Changing a minibinder's side chains against an Aha1-like domain

A phenylalanine on a helix near the target's C-terminus is the site's most distinctive residue, with much of the binder's third helix gathered around it. The target is an Activator of Hsp90 ATPase homologue 1/2-like C-terminal domain-containing protein from Alphaproteobacteria, and the binder has 85 residues. Every structure and binding effect here is a computed prediction, not an experimental finding.

Target sequence: MSQILNLNLEEFYPHPLERVWQALTDPAAISEWLMPCDFQPVVGHKFTIRGNATENWRGFTHCEVLTLEAPTLMEWLWESTDIEEPTRVSFELQSFQGGTKLSLRHTGTTTRKDIESLSSGWPQKLRQLKELLFNLEC

Starting binder sequence: MSKKEIEEIVDMLAKYSDFSREELREIVEELAGSEEFSEYDYKYFADELEFDVKMMKKKGMLKKLEDLRKLIKMLVAFTKEKRNQ

The predicted pose of the binder on its target:
């Protein structure tokens, strides 16, 4: 049975907006903070995120870059299941008090298990991005 | 923030910096002491601050009190922005 996905997360990074944008969109960086994949920052580029299957995830997700408006907006089509329509995830950056606010929105209709997987997974990945940003500061 | 909350933040900051407790208390009271954070907002603020100062210490980014002032100002502002949603 399909259910409504409407995930909204906000995170603060004490780093300049351009630094956060580069970590968010760099192919090597994405393989570190998100998961190994063949992402390229090109509208229409299709890529696959692969990992270990879990109770709530088949172990791979097919994606397509839908929007790329540097340095503030990136949006992907997100297909985690074989039977539901793809969902849509957006990453939006805004300068905030000398740092950067990231707003993640993930919307669509999908399975209960997919919603559970995304709801627990995205906060973890955004934390990994924060760790990566500090590691890139030298 | 309550007196207990202020001392908890000072205790945490002392673990990750070489600043005196008096210097730390002065900064925390000045920048966050008057804030009326809920339990949820306080926990968010404290957890994010600890993560950031731990990483800043590890990377040599916490050398002057001004580094800490800037971070606390940003996190106070962001914590308040979140609750206005």
């Amino acid at each position: 049975m399909s259910q409504i996905l409407n995930l909204n997360l906000e995170e603060f990074y004490p780093h300049p907006l351009e630094r956060v944008w580069q970590a968010l969109t760099d192919p090597a960086a994405i393989s570190e903070w998100l998961m190994p994949c063949d992402f390229q920052p090109v509208v229409g580029h299709k890529f696959t995120i692969r990992g270990n299957a879990t109770e709530n995830w088949r172990g791979f997700t097919h994606c397509e870059v839908l929007t790329l408006e540097a340095p503030t907006l990136m949006e992907w089509l997100w297909e985690s299941t074989d039977i539901e329509e793809p969902t849509r995830v957006s990453f939006e950056l805004q300068s905030f008090q000398g740092g950067t606010k990231l707003s993640l929105r993930h919307t669509g209709t999908t399975t209960r298990k997919d919603i559970e997987s995304l709801s627990s997974g995205w906060p973890q990945k955004l934390r990994q991005l924060k760790e990566l940003l500090f590691n890139l500061e030298c | 923030m309550s007196k207990k909350e202020i001392e908890e933040i000072v205790d945490m900051l002392a673990k990750y910096s070489d600043f005196s407790r008096e210097e730390l208390r002065e900064i925390v009271e000045e920048l966050a002491g008057s804030e009326e954070f809920s339990e949820y907002d306080y926990k968010y603020f404290a957890d994010e601050l600890e993560f950031d100062v731990k990483m800043m210490k590890k990377k040599g980014m916490l050398k002057k009190l001004e580094d800490l002032r800037k971070l606390i100002k940003m996190l106070v502002a962001f914590t308040k922005e979140k609750r206005n949603q």

That phenylalanine is the target's Phe134, which shares its helix with Arg127, Lys130 and Glu131. The binder's helix 4 lies across neighboring target strands and loops, which carry Glu10, Phe12, Phe96 and Lys101. Each variant is made from the current lead, initially the starting design, and compared with it. All changes are to the binder.

1. Should Met74 become Lys, predicted recognition of the target deteriorates sharply. Met74, in helix 4, rests against the target's Phe12, Pro14, Gln97 and Gly98. Lysine loses Pro14 and probably pays for bringing a charge into an uncharged patch. The change is dropped.

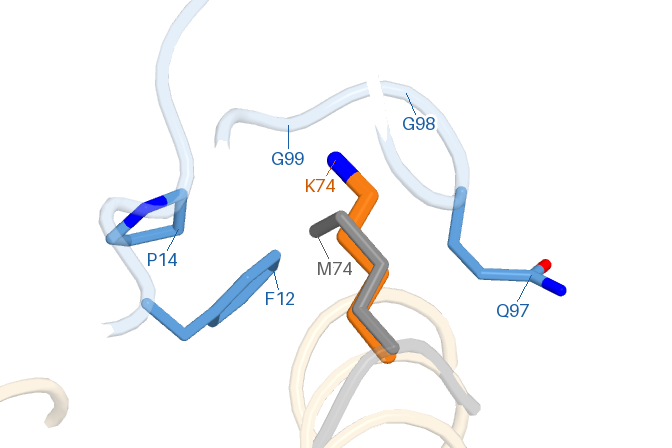
Met74 to Lys near the target's Phe12, Pro14 and Gln97, with the old side chain gray, the new one orange and target residues blue. Only one of the repeated predictions is pictured each time, with dashes for its possible hydrogen bonds; the discussion ignores those that don't recur across predictions.

2. The verdict on Glu48 to Val with Met61 to Gln: the pair is predicted to hurt binding. In helix 3, Glu48 forms salt bridges with the target's Arg127 and Lys130, which valine cannot do. In the following loop, Gln61 only grazes the target's Phe134 and Glu137, where methionine packs against both. Either loss could be responsible, and neither change stays.

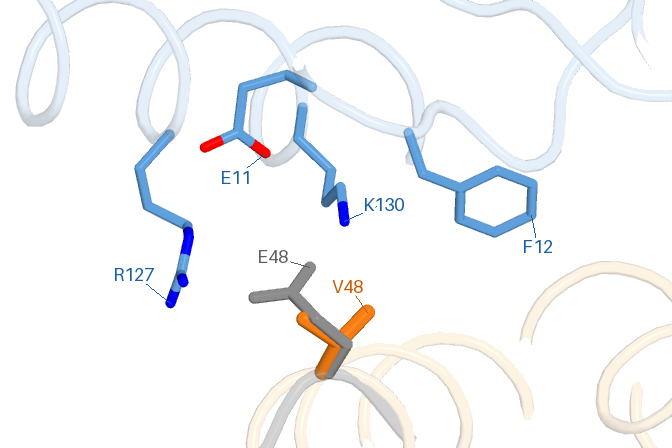
Glu48 to Val, with the target's Glu11, Arg127 and Lys130.

3. I'd call Glu48 to Gln with Met74 to Phe a heavy loser for predicted binding. The variant cannot be placed reliably on the target, so there are no new contacts to interpret. Losing the charge at 48 or forcing a rigid ring into 74 might be the cause. The starting design remains the current lead.

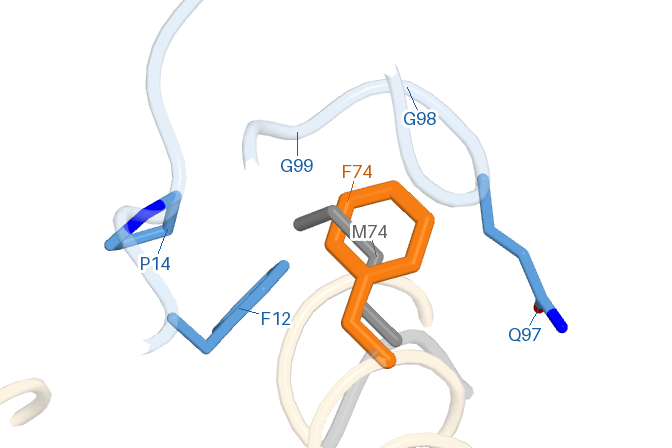
Met74 to Phe, with the target's Phe12, Pro14 and Gln97.

4. Should Asp52 and Glu81 both become Tyr, predicted recognition improves. In helix 3, Tyr52 gives up aspartate's salt bridge with the target's Lys130, but packs against Pro14, Lys130 and Phe134 and hydrogen-bonds to the backbone of Phe12. In helix 4, Tyr81 trades a salt bridge with the target's Lys101 for hydrogen bonds to Glu10 and Lys101, lying against both and Phe96. The rings plausibly cover more surface than the acids, though their shares of the gain are unknown. This variant becomes the current lead.

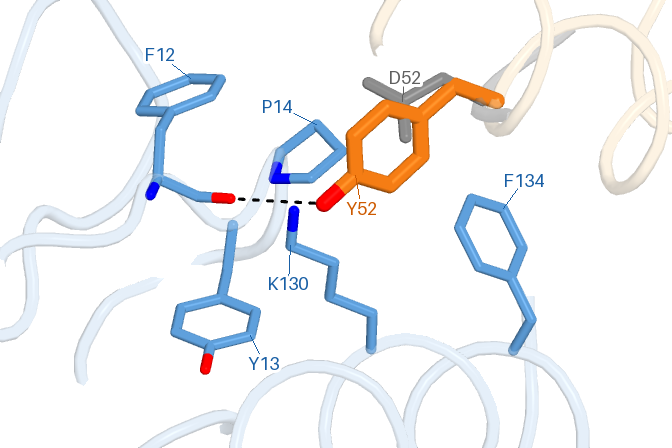
Asp52 to Tyr, with the target's Phe12, Pro14, Lys130 and Phe134.

5. The note on Tyr81 to Asp: it seems to hurt modelled binding. Aspartate forms a salt bridge with the target's Lys101 and still touches Phe96, but it puts a negative charge beside Glu10. Repulsion and reduced packing probably outweigh the bridge, so Tyr81 stays.

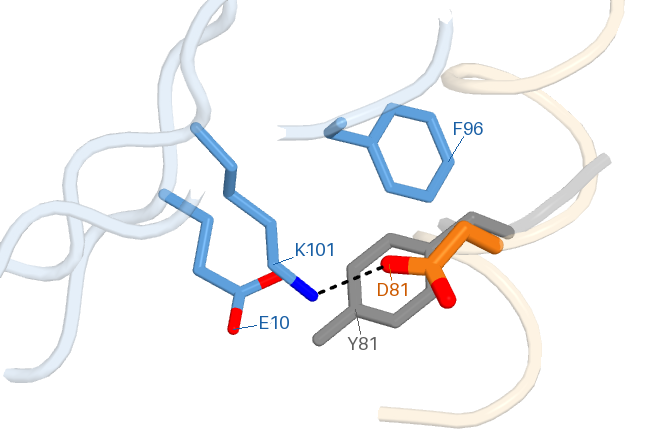
Tyr81 to Asp, with the target's Glu10, Phe96 and Lys101.

6. I'd call Met74 to Gln a winner for predicted binding. In the current lead, methionine contacts the target's Phe12, Pro14 and Gly98. Glutamine keeps Phe12, settles against Gln97 and hydrogen-bonds to that residue's backbone. A neutral amide can satisfy a loop's exposed backbone without the cost of burying a charge, which may explain why it differs from lysine. Gln74 joins the current lead.

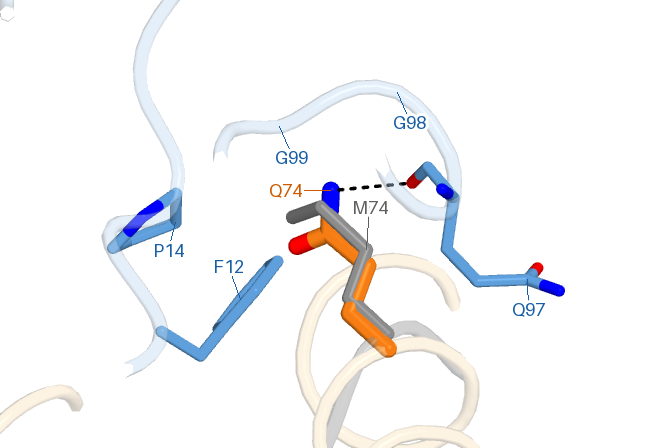
Met74 to Gln, with the target's Phe12, Gln97 and Gly98.

7. Should Tyr52 become Phe and Leu75 become Gln, predicted recognition continues essentially unaltered. Phe52 loses the backbone hydrogen bond but packs against the target's Phe12, Pro14, Lys130 and Phe134. In helix 4, Gln75 only brushes Phe12, where leucine sits firmly, while the binder's Lys82 gains a hydrogen bond to the target's Glu10 backbone. The ring at 52 may matter more than its hydroxyl, although effects could be cancelling. Neither change is kept.

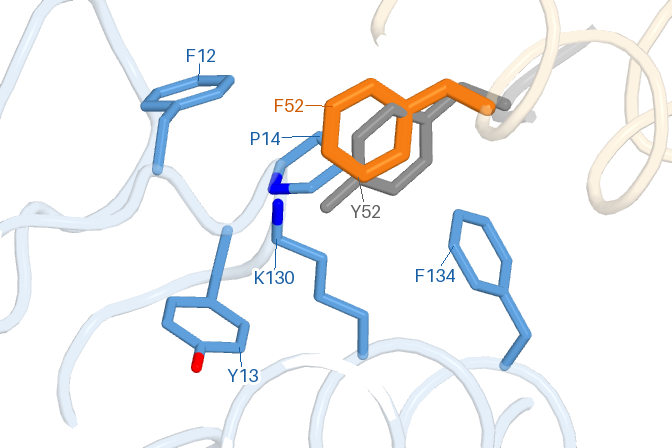
Tyr52 to Phe, with the target's Phe12, Pro14, Lys130 and Phe134.

8. The verdict on Glu48 to Gln with Phe78 to Ala: modelled binding suffers badly. Gln48 reduces the salt bridge with the target's Lys130 to a hydrogen bond. Phe78, in helix 4, spans the target's Glu10, Glu11, Phe12, Phe96 and Lys101, whereas alanine reaches only Phe12. The binder's Tyr81 also loses hold of Glu10. The missing ring is a likely cause, but is not tested alone. Both changes are discarded.

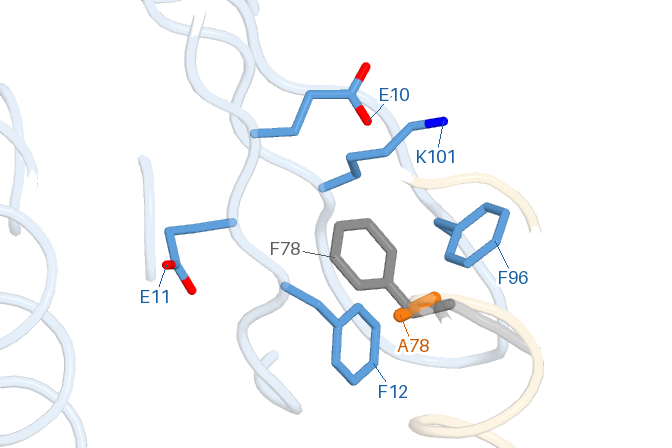
Phe78 to Ala, with the target's Glu10, Glu11, Phe12, Phe96 and Lys101.

9. I'd call Gln74 to Leu a serious loser for predicted binding. Leucine touches only the target's Pro14, giving up Phe12 and the hydrogen bond to Gln97. Its helix 4 neighbors shift too: Leu75 leaves the target's Phe12 and Ala77 leaves Gln97. A branched, nonpolar side chain seems to fit poorly here, and Gln74 stays.

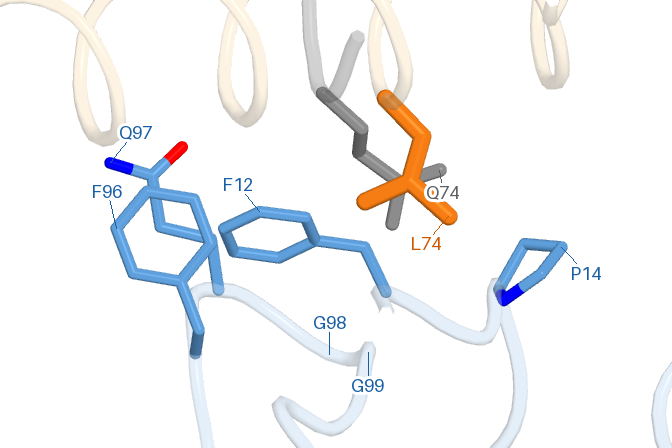
Gln74 to Leu, with the target's Phe12, Pro14 and Gln97.

10. Should Met55 and Lys82 both become Leu, predicted recognition improves. In helix 3, Leu55 keeps methionine's contact with the target's Phe134 and adds Glu131. Position 82, in helix 4, hardly reaches the target's Glu10 before or after. Snugger packing at 55 is a reasonable guess, but an indirect contribution from 82 cannot be excluded. Both changes enter the current lead.

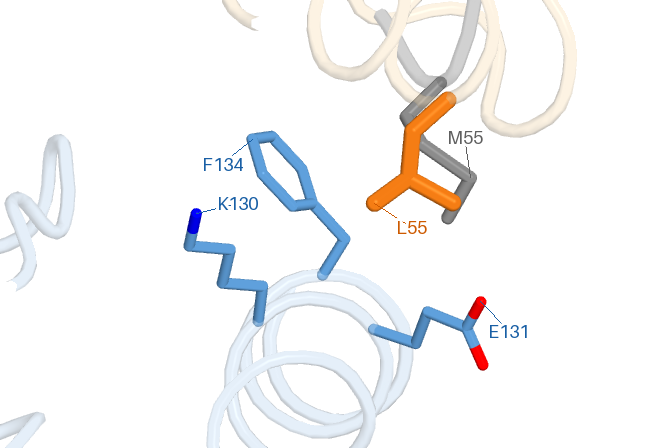
Met55 to Leu, with the target's Glu131 and Phe134.

11. The note on Tyr52 to Trp with Leu82 to Tyr: they seem to hurt modelled binding severely. Trp52 still lies against the target's Pro14, Lys130 and Phe134 but lacks the hydrogen bond to Phe12. Tyr82 newly reaches the target's Phe96 and Lys101, while the binder's Gln74, Leu75 and Tyr81 each lose an interaction. One or both larger rings may push helix 4 out of place. Neither is kept.

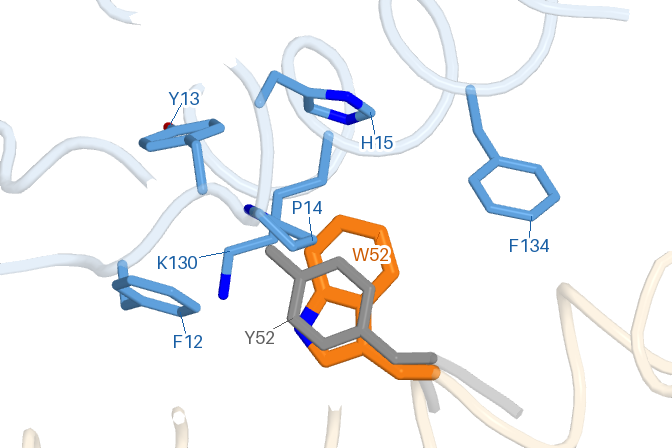
Tyr52 to Trp, with the target's Phe12, Pro14, Lys130 and Phe134.

12. I'd call Glu48 to Ala with Phe51 to Trp a loser for predicted binding. Ala48 has no lasting contact, so the salt bridge with the target's Lys130 disappears. Trp51, in helix 3, meets the same target residues as phenylalanine: Arg127, Lys130 and Glu131. The lost bridge may be the cost, or the larger ring may fit less well. The current lead stands.

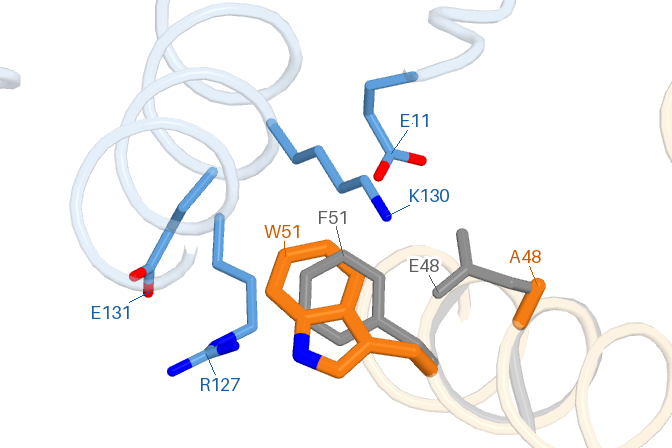
Phe51 to Trp and Glu48 to Ala, with the target's Arg127, Lys130 and Glu131.

13. Should Glu48 become Asp and Gln74 revert to Met, predicted recognition deteriorates sharply. Asp48 retains both the salt bridge with the target's Lys130 and the unfavorable closeness to Glu11. Met74 contacts the target's Phe12 and Pro14 but loses the hydrogen bond to Gln97. That loss agrees with variant 6, though the shorter acid may also contribute. Both changes are dropped.

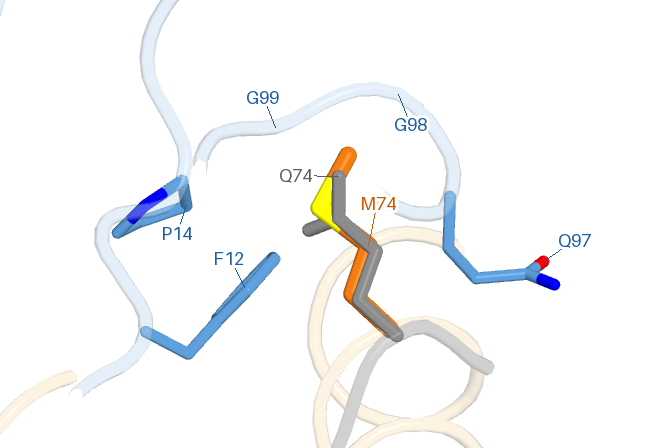
Gln74 to Met, with the target's Phe12, Pro14 and Gln97.

14. The verdict on Leu75 to Ser: it is predicted to hurt binding greatly. Leucine packs against the target's Phe12, whereas serine makes no stable contact, and the binder's Gln74 stops packing against the target's Gln97. Since variant 7 tolerates glutamine here, serine's small size or weaker preference for helices may matter more than its polarity. Leu75 stays.

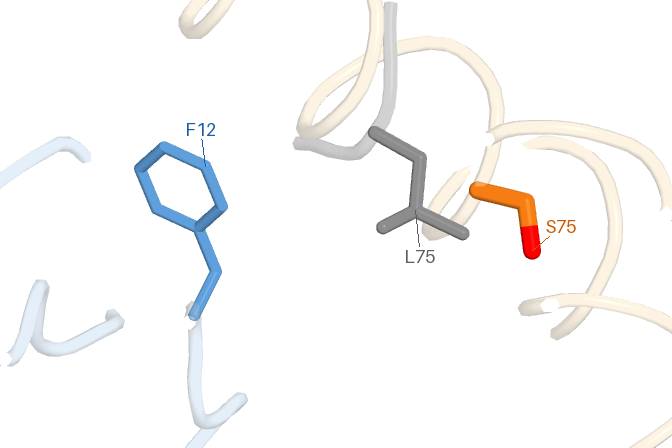
Leu75 to Ser, with the target's Phe12.

15. I'd call Phe78 to Ala with Tyr81 to Phe a heavy loser for predicted binding. Ala78 again retains only the target's Phe12, and Phe81 only Phe96, leaving Glu10 and Lys101 without either ring. The binder's Tyr52, Leu55 and Gln74 also lose interactions, which suggests that the whole interface loosens. The variant is set aside.

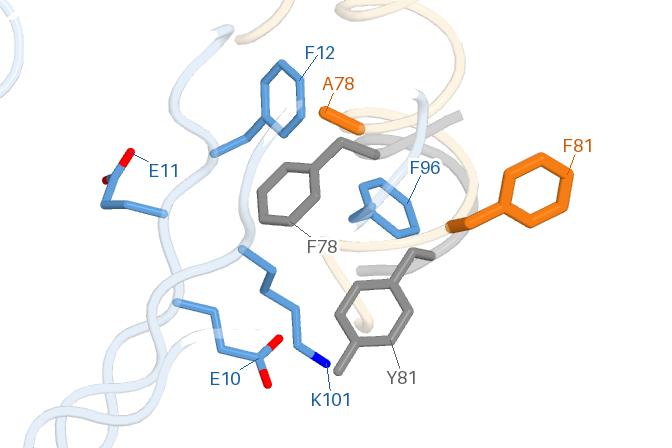
Phe78 to Ala and Tyr81 to Phe, with the target's Glu10, Phe12, Phe96 and Lys101.

16. Should Tyr52 become Gln and Phe78 become Met, predicted recognition deteriorates. Gln52 preserves the hydrogen bond to the target's Phe12 backbone but no longer reaches Phe134. Met78 keeps all of phenylalanine's partners, although the binder's Tyr81 loses its hydrogen bond to the target's Glu10. Flexible chains may fill these places less well than flat rings. Neither change is carried forward.

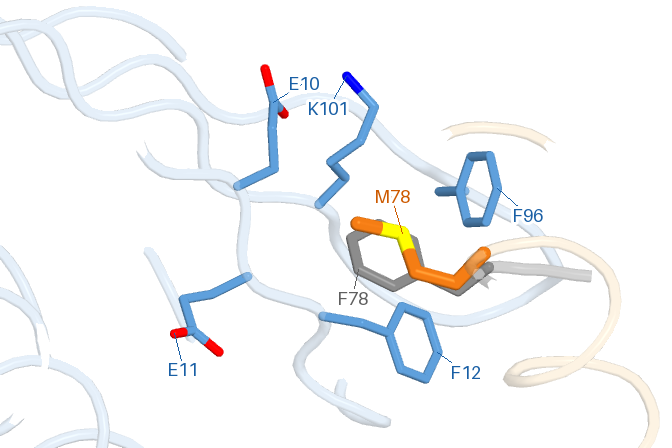
Phe78 to Met, with the target's Glu10, Phe12, Phe96 and Lys101.

17. The note on Tyr81 to Phe: it seems not to matter for modelled binding. The hydrogen bonds to the target's Glu10 and Lys101 vanish, but the ring still packs against both and Phe96, and the binder's Leu82 now meets Glu10. The hydroxyl appears dispensable, which points to Ala78 as the main problem in variant 15. The current lead keeps Tyr81.

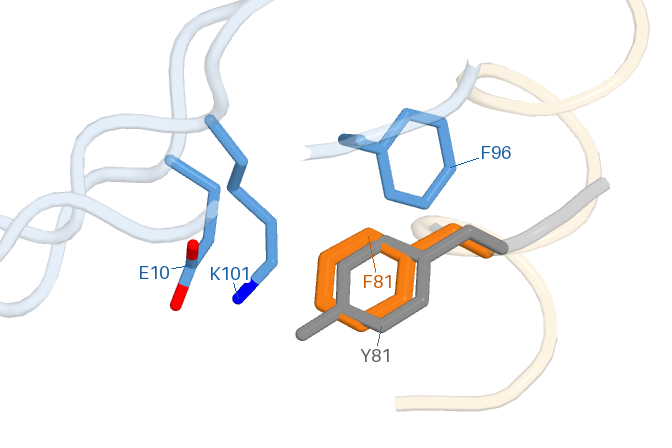
Tyr81 to Phe, with the target's Glu10, Phe96 and Lys101.

18. I'd call Tyr81 to Leu neutral for predicted binding. Leucine gives up tyrosine's hydrogen bonds but covers the target's Phe96 and Lys101, while the binder's Leu82 takes over the contact with Glu10. Uncharged bulk, aromatic or not, seems sufficient here. With no gain, Tyr81 stays.

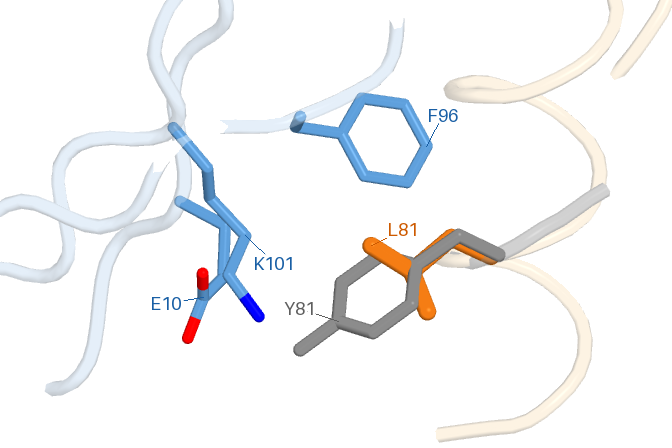
Tyr81 to Leu, with the target's Glu10, Phe96 and Lys101.

19. Should Met61 become Lys, predicted recognition continues much as before. This binder loop residue exchanges packing against the target's Phe134 for a salt bridge with Glu137. The two interactions may be of similar worth, and Met61 is retained.

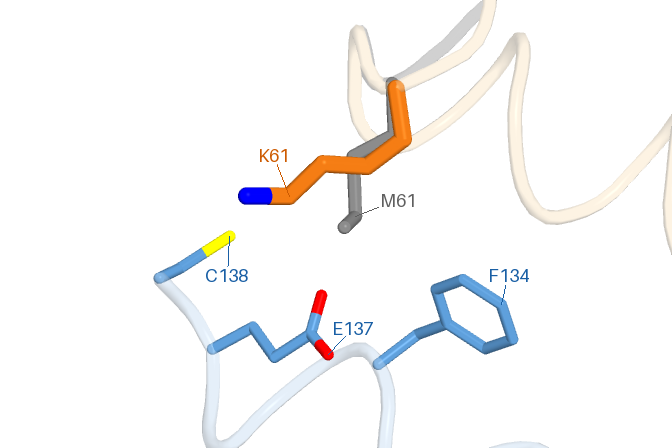
Met61 to Lys, with the target's Phe134 and Glu137.

The best design is variant 10, which carries Asp52 to Tyr, Met55 to Leu, Met74 to Gln, Glu81 to Tyr and Lys82 to Leu. It is predicted to bind far better than the starting design, and its interface is modelled with confidence.

Final binder sequence: MSKKEIEEIVDMLAKYSDFSREELREIVEELAGSEEFSEYDYKYFADELEFYVKLMKKKGMLKKLEDLRKLIKQLVAFTKYLRNQ

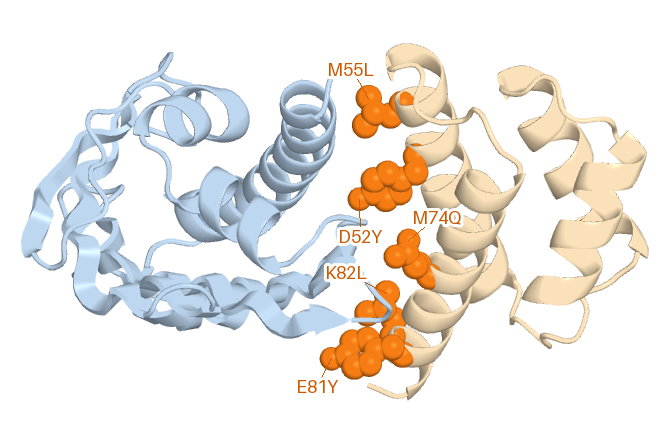
The whole final complex, with the target pale blue, the binder pale orange and side chains that differ from the start as orange spheres.

Against the target's helix, the predictions favor a medium-sized ring at binder position 52, tyrosine or perhaps phenylalanine, reaching the target's Pro14 and Phe134. The binder's Phe51, Leu55, Met56 and Lys59 supply further packing. Glutamate at 48, paired with the target's Lys130, is worth keeping: every variant replacing it fares worse, though each carries a second change. Position 61 accepts methionine or lysine.

Along helix 4, the predictions favor glutamine at 74 to bond with the target's Gln97 backbone, leucine at 75 against Phe12, phenylalanine at 78 across the strands, and a bulky uncharged residue at 81 over Phe96 and Lys101. They argue against lysine or leucine at 74, small side chains at 75 or 78, aspartate at 81 beside the target's Glu10, and enlarging 52 and 82 together.